# Interface swaps in a minibinder designed against a Bacillales phosphoesterase

The target was a phosphoesterase from Bacillales, and the sequence used may represent a single domain. Its binding site lay almost entirely in loops.

Target sequence: MKLLVVSDSHGLENELQIISERHPEAEMLIHCGDSELEMTHLAMTGYQGVAGNCDWPGAGYPNDRIIDLEDGAMKVFVTHGHLYNVKMTEMNLIYKAEEVGANLVCFGHTHYAGSEQTNGMIVLNPGSIRMPRGRKEPTYALLDWDRSKRQLSLEFYTPKGEKVSALGAVYQL

Starting minibinder, 79 residues: SREALKFIKDIVKYKYERIKERLEYEVDQLKAIDPKLAKEVKKKVEKLLEELKEFNKKALKKLYRAFGKEDDFPDLDDF

Here is the predicted structure of the unmutated complex.
């Protein structure tokens, strides 16, 4: 099962569509907030989005999403992260994700692309497709969940479709 | 109503967050070009953002008070 994770697009429209069309194999499209678009905007079609700090309060996004995949084999917690103070520490985010029983946490807000495994959870920030921080490259992530192996593989790409190999990872749940 | 005041506070915070996000990003980009200037500009931007934040909090307190909602001042603690 493949998941596409994008965040912090900050008003980009065409790029969201180009990215989704590049990966037709993705069965789930996640946006971690700060799209600066209403939830019903055509560019957000297919994306399960959350509200970021730069999103209009009336844009229609929930603050968080809990997504059960493959009949509960994988639980994904999606948030922007600003409500959990992730620029200062990830501890509040991790506590919330543990409370809901998440296997995967997808967040944004910092614009720093990366992933790690902590307390058995995979914690992913896809970075920003518009305003990258830490690295020069704008990024998004493509995830491959292998249920039989309980293995999550992550690859990062630029909006132009170029792999950012240094950010790739494979995790065992 | 209390819901209306909280929605207005959320709008003011939303507008503040957009300004902060863009200014912080531009300072970060300047760091790659001229790190000494970026450090100086960062200090000025941080000061201006703090001043804007306090101005917005004062304005919201006046609005809450005008509708007799001083008991709801803790809503502003997460600003």
């Amino acid at each position: 099962m493949k998941l596409l994770v994008v965040s912090d697009s900050h008003g980009l429209e065409n790029e969201l569509q180009i990215i989704s069309e590049r990966h037709p194999e993705a069965e789930m499209l996640i946006h971690c907030g700060d799209s600066e678009l209403e939830m019903t905007h055509l560019a957000m079609t297919g994306y399960q989005g959350v509200a970021g700090n730069c999103d209009w309060p009336g844009a229609g996004y929930p603050n968080d999403r809990i997504i059960d995949l493959e009949d509960g084999a994988m639980k994904v917690f999606v948030t922007h992260g600003h409500l959990y103070n992730v620029k200062m520490t990830e501890m509040n985010l991790i506590y919330k994700a543990e409370e809901v029983g998440a296997n995967l946490v997808c967040f944004g807000h910092t614009h720093y692309a990366g992933s790690e495994q902590t307390n058995g959870m995979i914690v992913l920030n896809p970075g920003s497709i518009r305003m990258p921080r830490g690295r020069k490259e704008p990024t998004y992530a493509l995830l491959d969940w292998d249920r039989s192996k309980r293995q999550l593989s992550l690859e990062f790409y630029t909006p132009k479709g170029e792999k950012v190999s240094a950010l790739g990872a494979v995790y065992q749940l | 109503s209390r819901e209306a005041l909280k929605f207005i506070k959320d709008i003011v915070k939303y507008k503040y967050e957009r300004i902060k996000e863009r200014l912080e990003y531009e300072v970060d980009q300047l760091k790659a070009i001229d790190p000494k200037l970026a450090k100086e500009v960062k200090k000025k931007v941080e000061k201006l953002l703090e001043e804007l934040k306090e101005f917005n909090k004062k304005a919201l307190k006046k609005l809450y008070r005008a509708f007799g909602k001083e008991d709801d001042f803790p809503d502003l603690d997460d600003f």

The site included target His10, Asp34 and Glu36, a loop from Asn53 to Gly58, the helical residue Lys87, and a loop from Arg130 to Arg133. The binder faced it with helix 1. All structures and the effects of all swaps were inferred computationally, not measured. Each mutant was made from, and compared with, the best design at that point, called the parent.

## 1. Asp10Asn/Glu21Arg

Binder Asp10 rested on target Pro57. Binder Glu21 contacted target His10 and Cys54, hydrogen-bonded to His111 and formed a salt bridge with Lys87, close to the acidic Asp8 and Asp34. In this mutant, the predicted interaction was greatly weakened. No reliable pose emerged, but the charge reversal beside target Lys87 was a plausible cause. Neither swap was isolated, and neither was kept.

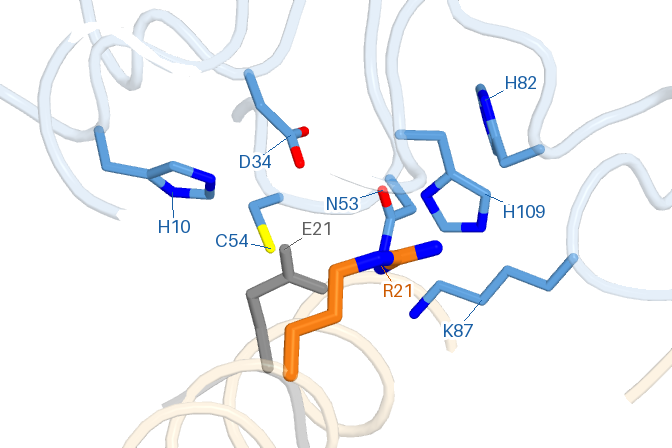
Glu21Arg laid onto the parent's pose near target His10, Asp34, Cys54 and Lys87, with the old side chain gray, the new one orange and target residues blue. Throughout, dashed lines are the polar contacts of just the one model drawn; a bond that most other predictions lack is treated as absent in the text.

## 2. Glu17Ala/Glu21Asp

Binder Glu17 hydrogen-bonded to target Asn53, while binder Glu21 paired with target Lys87. According to the prediction, these swaps made the binder worse at holding the target, and the parent stayed. The mutant could not be placed with confidence. Alanine offers no side-chain hydrogen bond and aspartate has less reach than glutamate, so either swap could have contributed.

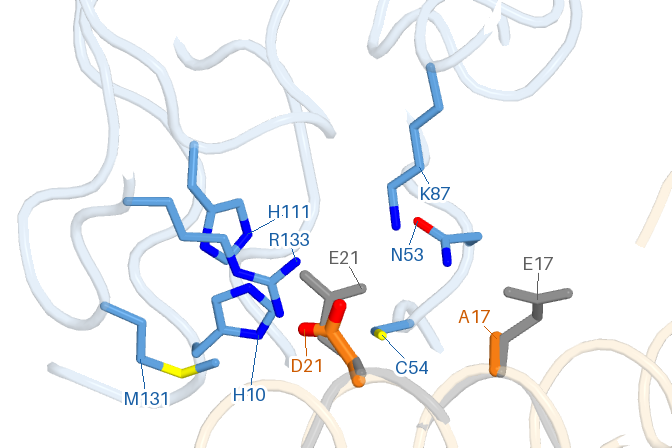
Glu17Ala/Glu21Asp with target His10, Asn53, Cys54 and Lys87.

## 3. Ile11Val

Binder Ile11 lay against target Trp56. Predicted affinity for Ile11Val was essentially unaltered, and the parent was retained. Valine still reached the tryptophan, suggesting that isoleucine's extra carbon added little.

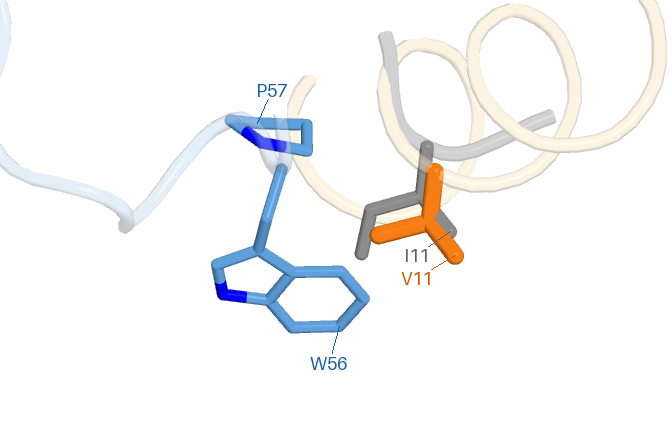
Ile11Val beside target Trp56 and Pro57.

## 4. Asp10Gly

Binder Asp10 sat against the ring of target Pro57. In the Asp10Gly variant, the modelled interaction was strengthened, and it became the parent. Glycine only grazed the proline, but binder Arg18 gained a hydrogen bond to the target Cys54 backbone, and binder Tyr25 reached target Pro132. Removing a charged group from beside a nonpolar ring may have let the helix settle more favorably.

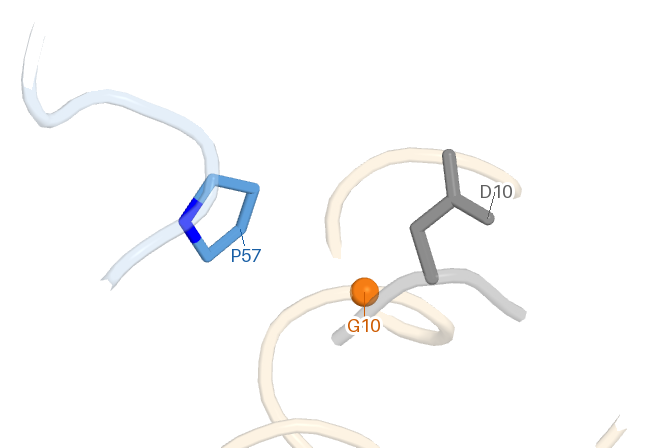
Asp10Gly beside target Pro57.

## 5. Tyr14Arg/Glu24Gln

Binder Tyr14 covered target Asp55, Trp56 and Pro57, whereas binder Glu24 now only brushed target Lys87 and Arg133. The pair was predicted to make the binder worse at holding the target and was dropped. Binder Arg14 contacted target Cys54 through Trp56 and hydrogen-bonded to the Asp55 backbone, but missed Pro57. Binder Gln24 remained peripheral. A long, charged side chain may have suited the Trp56 surface poorly, although the swaps were not separated.

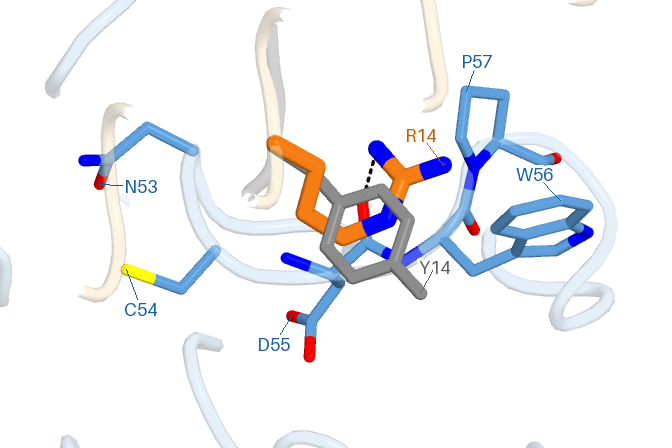
Tyr14Arg against the target loop from Asn53 to Pro57.

## 6. Ile11Val/Glu17Asn

Binder Ile11 contacted target Trp56, and binder Glu17 hydrogen-bonded to target Asn53. Computed affinity improved, and both swaps were carried forward. Binder Asn17 bonded to the backbone of target Asn53 and lay against both Asn53 and Cys54, while binder Val11 only skimmed target Trp56 and Pro57. Because Ile11Val alone had been neutral in an earlier parent, Glu17Asn was the likelier contributor, perhaps because a short, uncharged amide fitted the loop backbone better.

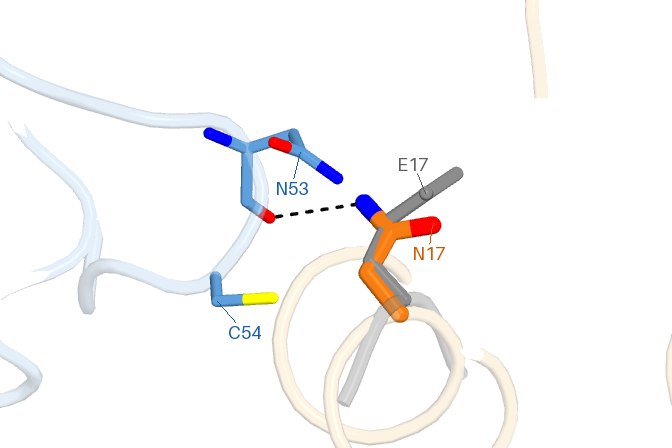
Glu17Asn with target Asn53 and Cys54.

## 7. Arg22Gln

Binder Arg22 formed a salt bridge with target Glu36 and a hydrogen bond to the target His10 backbone, while lying near the like charge of target Arg130. With Arg22Gln, the predicted interaction was weakened, so arginine stayed. Glutamine made neither bond and had only marginal contact with target Arg130 and Met131. The two lost bonds apparently outweighed any relief from repulsion.

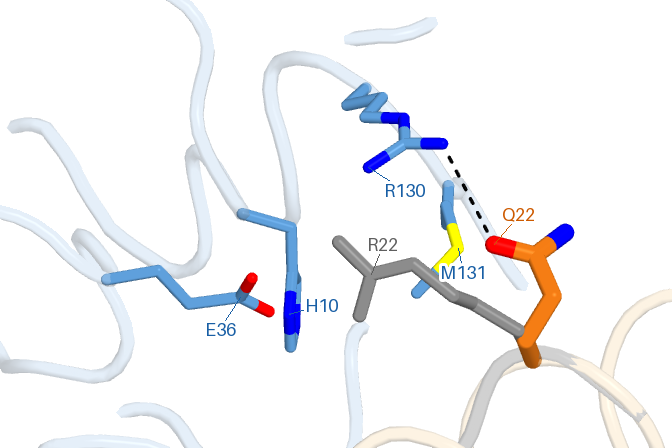
Arg22Gln among target His10, Glu36, Arg130 and Met131.

## 8. Gly10Glu/Asn17Glu

Binder Gly10 scarcely met target Pro57, and binder Asn17 bonded to the target Asn53 backbone. According to the prediction, the two glutamates left the binder worse at holding the target, and they were not kept. Binder Glu10 rested on the proline, and binder Glu17 hydrogen-bonded to target Asn53 without reaching Cys54.

Binder Val11 gained contact with target Trp56, but binder Glu21 approached the like charge of target Asp8. Binder Arg18 lost its packing against target Glu36 and its bond to target Cys54, and binder Tyr25 lost target Pro132. Returning acids to both positions seemed to undo the earlier gains in fit.

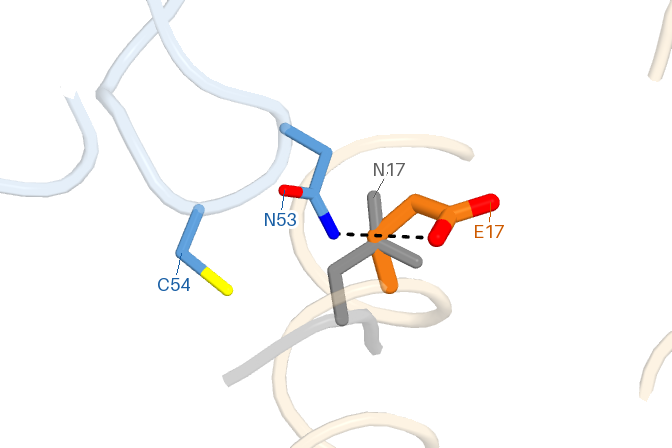
Asn17Glu with target Asn53 and Cys54.

## 9. Tyr14Ala

Binder Tyr14 spanned target Cys54, Asp55, Trp56 and Pro57. Predicted affinity for Tyr14Ala improved, making this mutant the parent. Alanine touched only target Trp56, and binder Phe7 gained contact with target Gly58. A small side chain may have let the helix sit better against this loop, which would also fit the poorer result with bulky arginine in mutant 5.

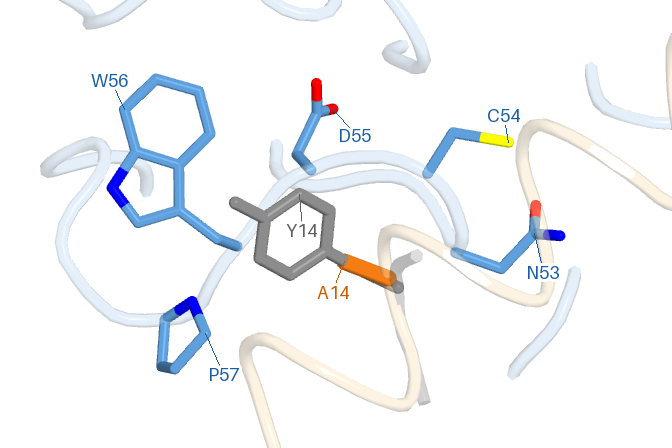
Tyr14Ala against the target loop from Asn53 to Pro57.

## 10. Tyr25Leu

Binder Tyr25 lay across target Met131 and Pro132. In the Tyr25Leu variant, the computed interaction was severely weakened, and tyrosine was retained. Leucine kept the methionine contact but lost the proline. Binder Asn17 and Glu21 both lost target Cys54, and a new salt bridge from binder Asp28 to target Arg133 did not compensate. The broad aromatic ring probably helped to position the helix in a way that the smaller, branched leucine could not.

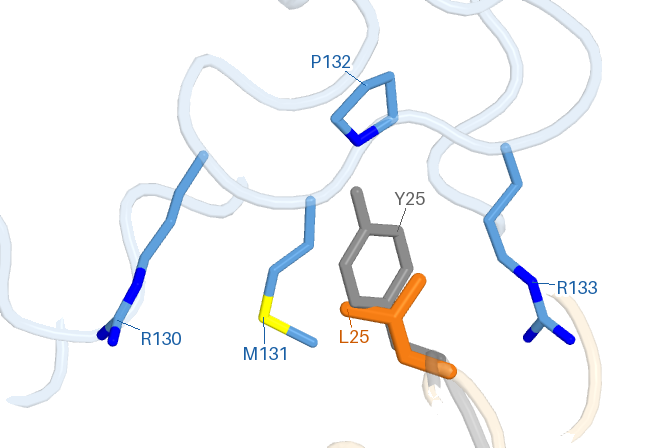
Tyr25Leu against the target loop from Arg130 to Arg133.

## 11. Arg18Gln/Phe67Asn

Binder Arg18 formed a salt bridge with target Glu36 and bonded to the target Cys54 backbone. Phe67, in binder helix 2, had no persistent target contact. The mutant was predicted to be no better or worse at holding the target and was not adopted. Binder Gln18 lost the salt bridge but kept the packing and backbone bond, which may have sufficed. Binder Asn67 stayed outside the interface.

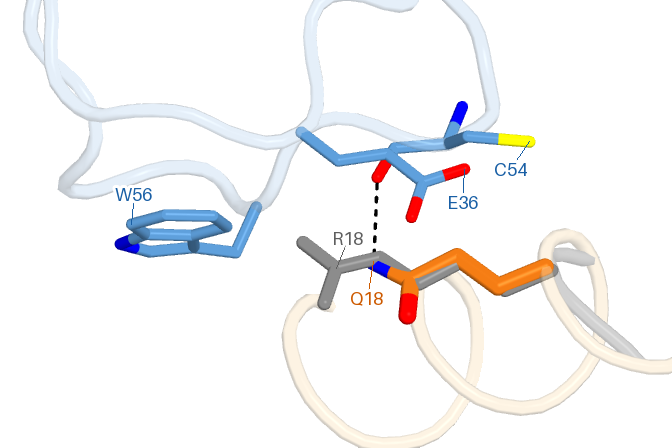
Arg18Gln with target Glu36, Cys54 and Trp56.

## 12. Arg18Gln

Here binder Arg18, which touched target Glu36 and Cys54, was swapped alone. Expected affinity was essentially unaltered, and the parent stayed. Glutamine again touched both residues and bonded to the cysteine backbone. This salt bridge therefore appeared dispensable, possibly because binder Arg22 also paired with target Glu36.

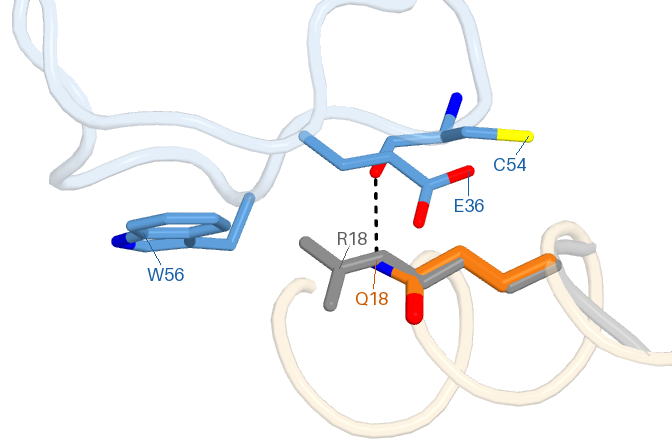
Arg18Gln beside target Glu36, Cys54 and Trp56.

## 13. Glu24Pro

Binder Glu24, in helix 1, made only glancing contact with target Lys87 and Arg133. In the Glu24Pro variant, the predicted interaction was weakened, and the swap was discarded. Proline made no lasting target contact. Binder Tyr25 and Asp28 both engaged target Arg133, and binder Glu21 no longer lay close to target Asp34. These contacts did not explain the loss. Proline lacks a backbone amide hydrogen and may have distorted the binding helix.

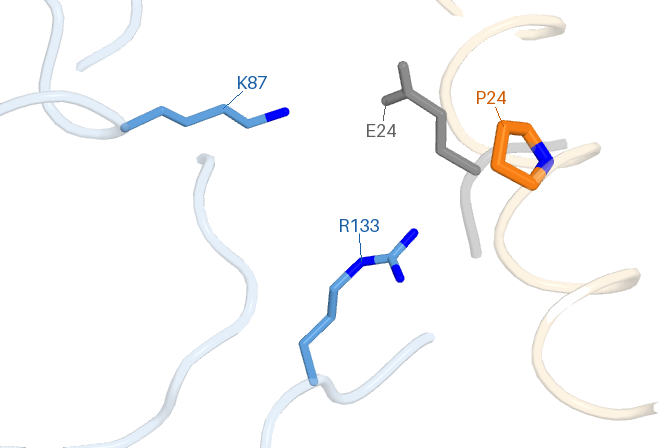
Glu24Pro near target Lys87 and Arg133.

## 14. Arg18Gln/Asp72His

Binder Arg18 engaged target Glu36 and Cys54, while Asp72, in a binder loop, had no stable target contact. According to the prediction, the mutant held the target about as well as the parent, which was retained. Binder Gln18 behaved as before, and His72 found no steady partner on the target. Binder Val11 gained contact with target Pro57 and binder Asp28 paired with target Arg133, without evident benefit.

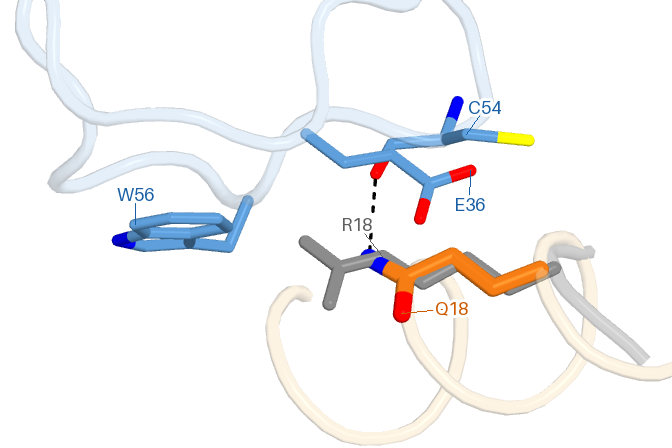
Arg18Gln near target Glu36, Cys54 and Trp56.

## 15. Arg18Gln/Lys57Leu

Binder Arg18 lay against target Glu36 and Cys54, and Lys57, in binder helix 2, lay outside the interface. Computed affinity was about the same, and neither swap was kept. Glutamine once more preserved the bond to the target Cys54 backbone, and leucine made no lasting target contact, which probably explained the neutral result.

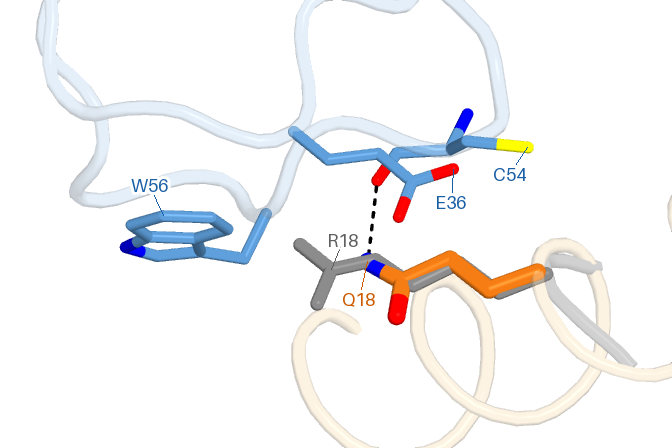
Arg18Gln alongside target Glu36, Cys54 and Trp56.

## 16. Glu40Lys

Binder Glu40, in helix 2, had no consistent contact with the target. In the Glu40Lys variant, the modelled interaction was preserved, and the parent stayed. Lysine likewise remained off the interface, probably too distant for the charge reversal to matter. Added contacts from binder Val11 to target Pro57 and from binder Asp28 to target Arg133 brought no clear gain.

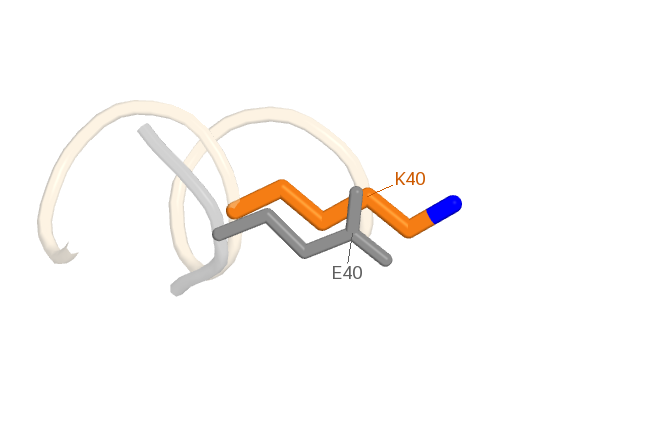
Glu40Lys, with no target residue near enough to be drawn.

## The final design and what the target favors

The best design was mutant 9, which carried Asp10Gly/Ile11Val/Tyr14Ala/Glu17Asn. It was predicted to bind far better than the starting design, with a confidently modelled interface.

Final sequence: SREALKFIKGVVKAKYNRIKERLEYEVDQLKAIDPKLAKEVKKKVEKLLEELKEFNKKALKKLYRAFGKEDDFPDLDDF

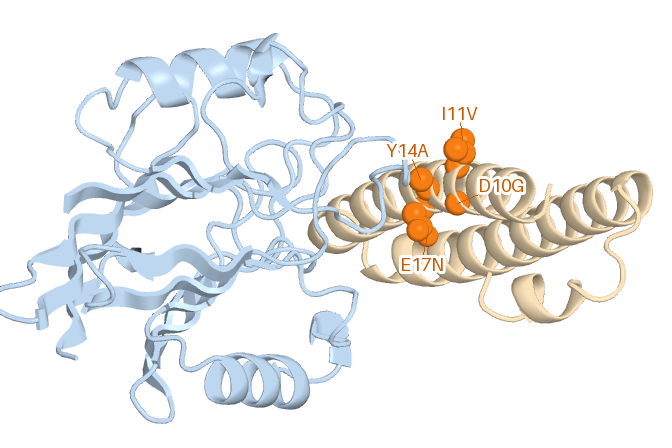
The final complex, with the target pale blue, the binder pale orange and the side chains that differ from the start as orange spheres.

The predictions favored an interface carried by binder helix 1. The clearest preferences were for tyrosine at position 25, covering target Met131 and Pro132, and arginine at 22, linking target Glu36 and the His10 backbone. Glutamate at 21, paired with target Lys87, and asparagine at 17, bonded to the target Asn53 backbone, also appeared favored, although that evidence came from double mutants. Binder position 18 accepted either arginine or glutamine, both of which bonded to the target Cys54 backbone.

Opposite target Trp56 and Pro57, the predictions favored small binder residues: glycine at 10 and alanine at 14, with Phe7 resting on target Pro57 and Gly58. Valine and isoleucine served similarly at 11. Swaps at binder positions 40, 57, 67 and 72 made little apparent difference.

The predictions argued against leucine at 25, glutamine at 22 and proline at 24 within the binding helix. Less directly, they disfavored acids at 10 and 17, arginine at 14, and shortening or reversing the charge of the side chain at 21.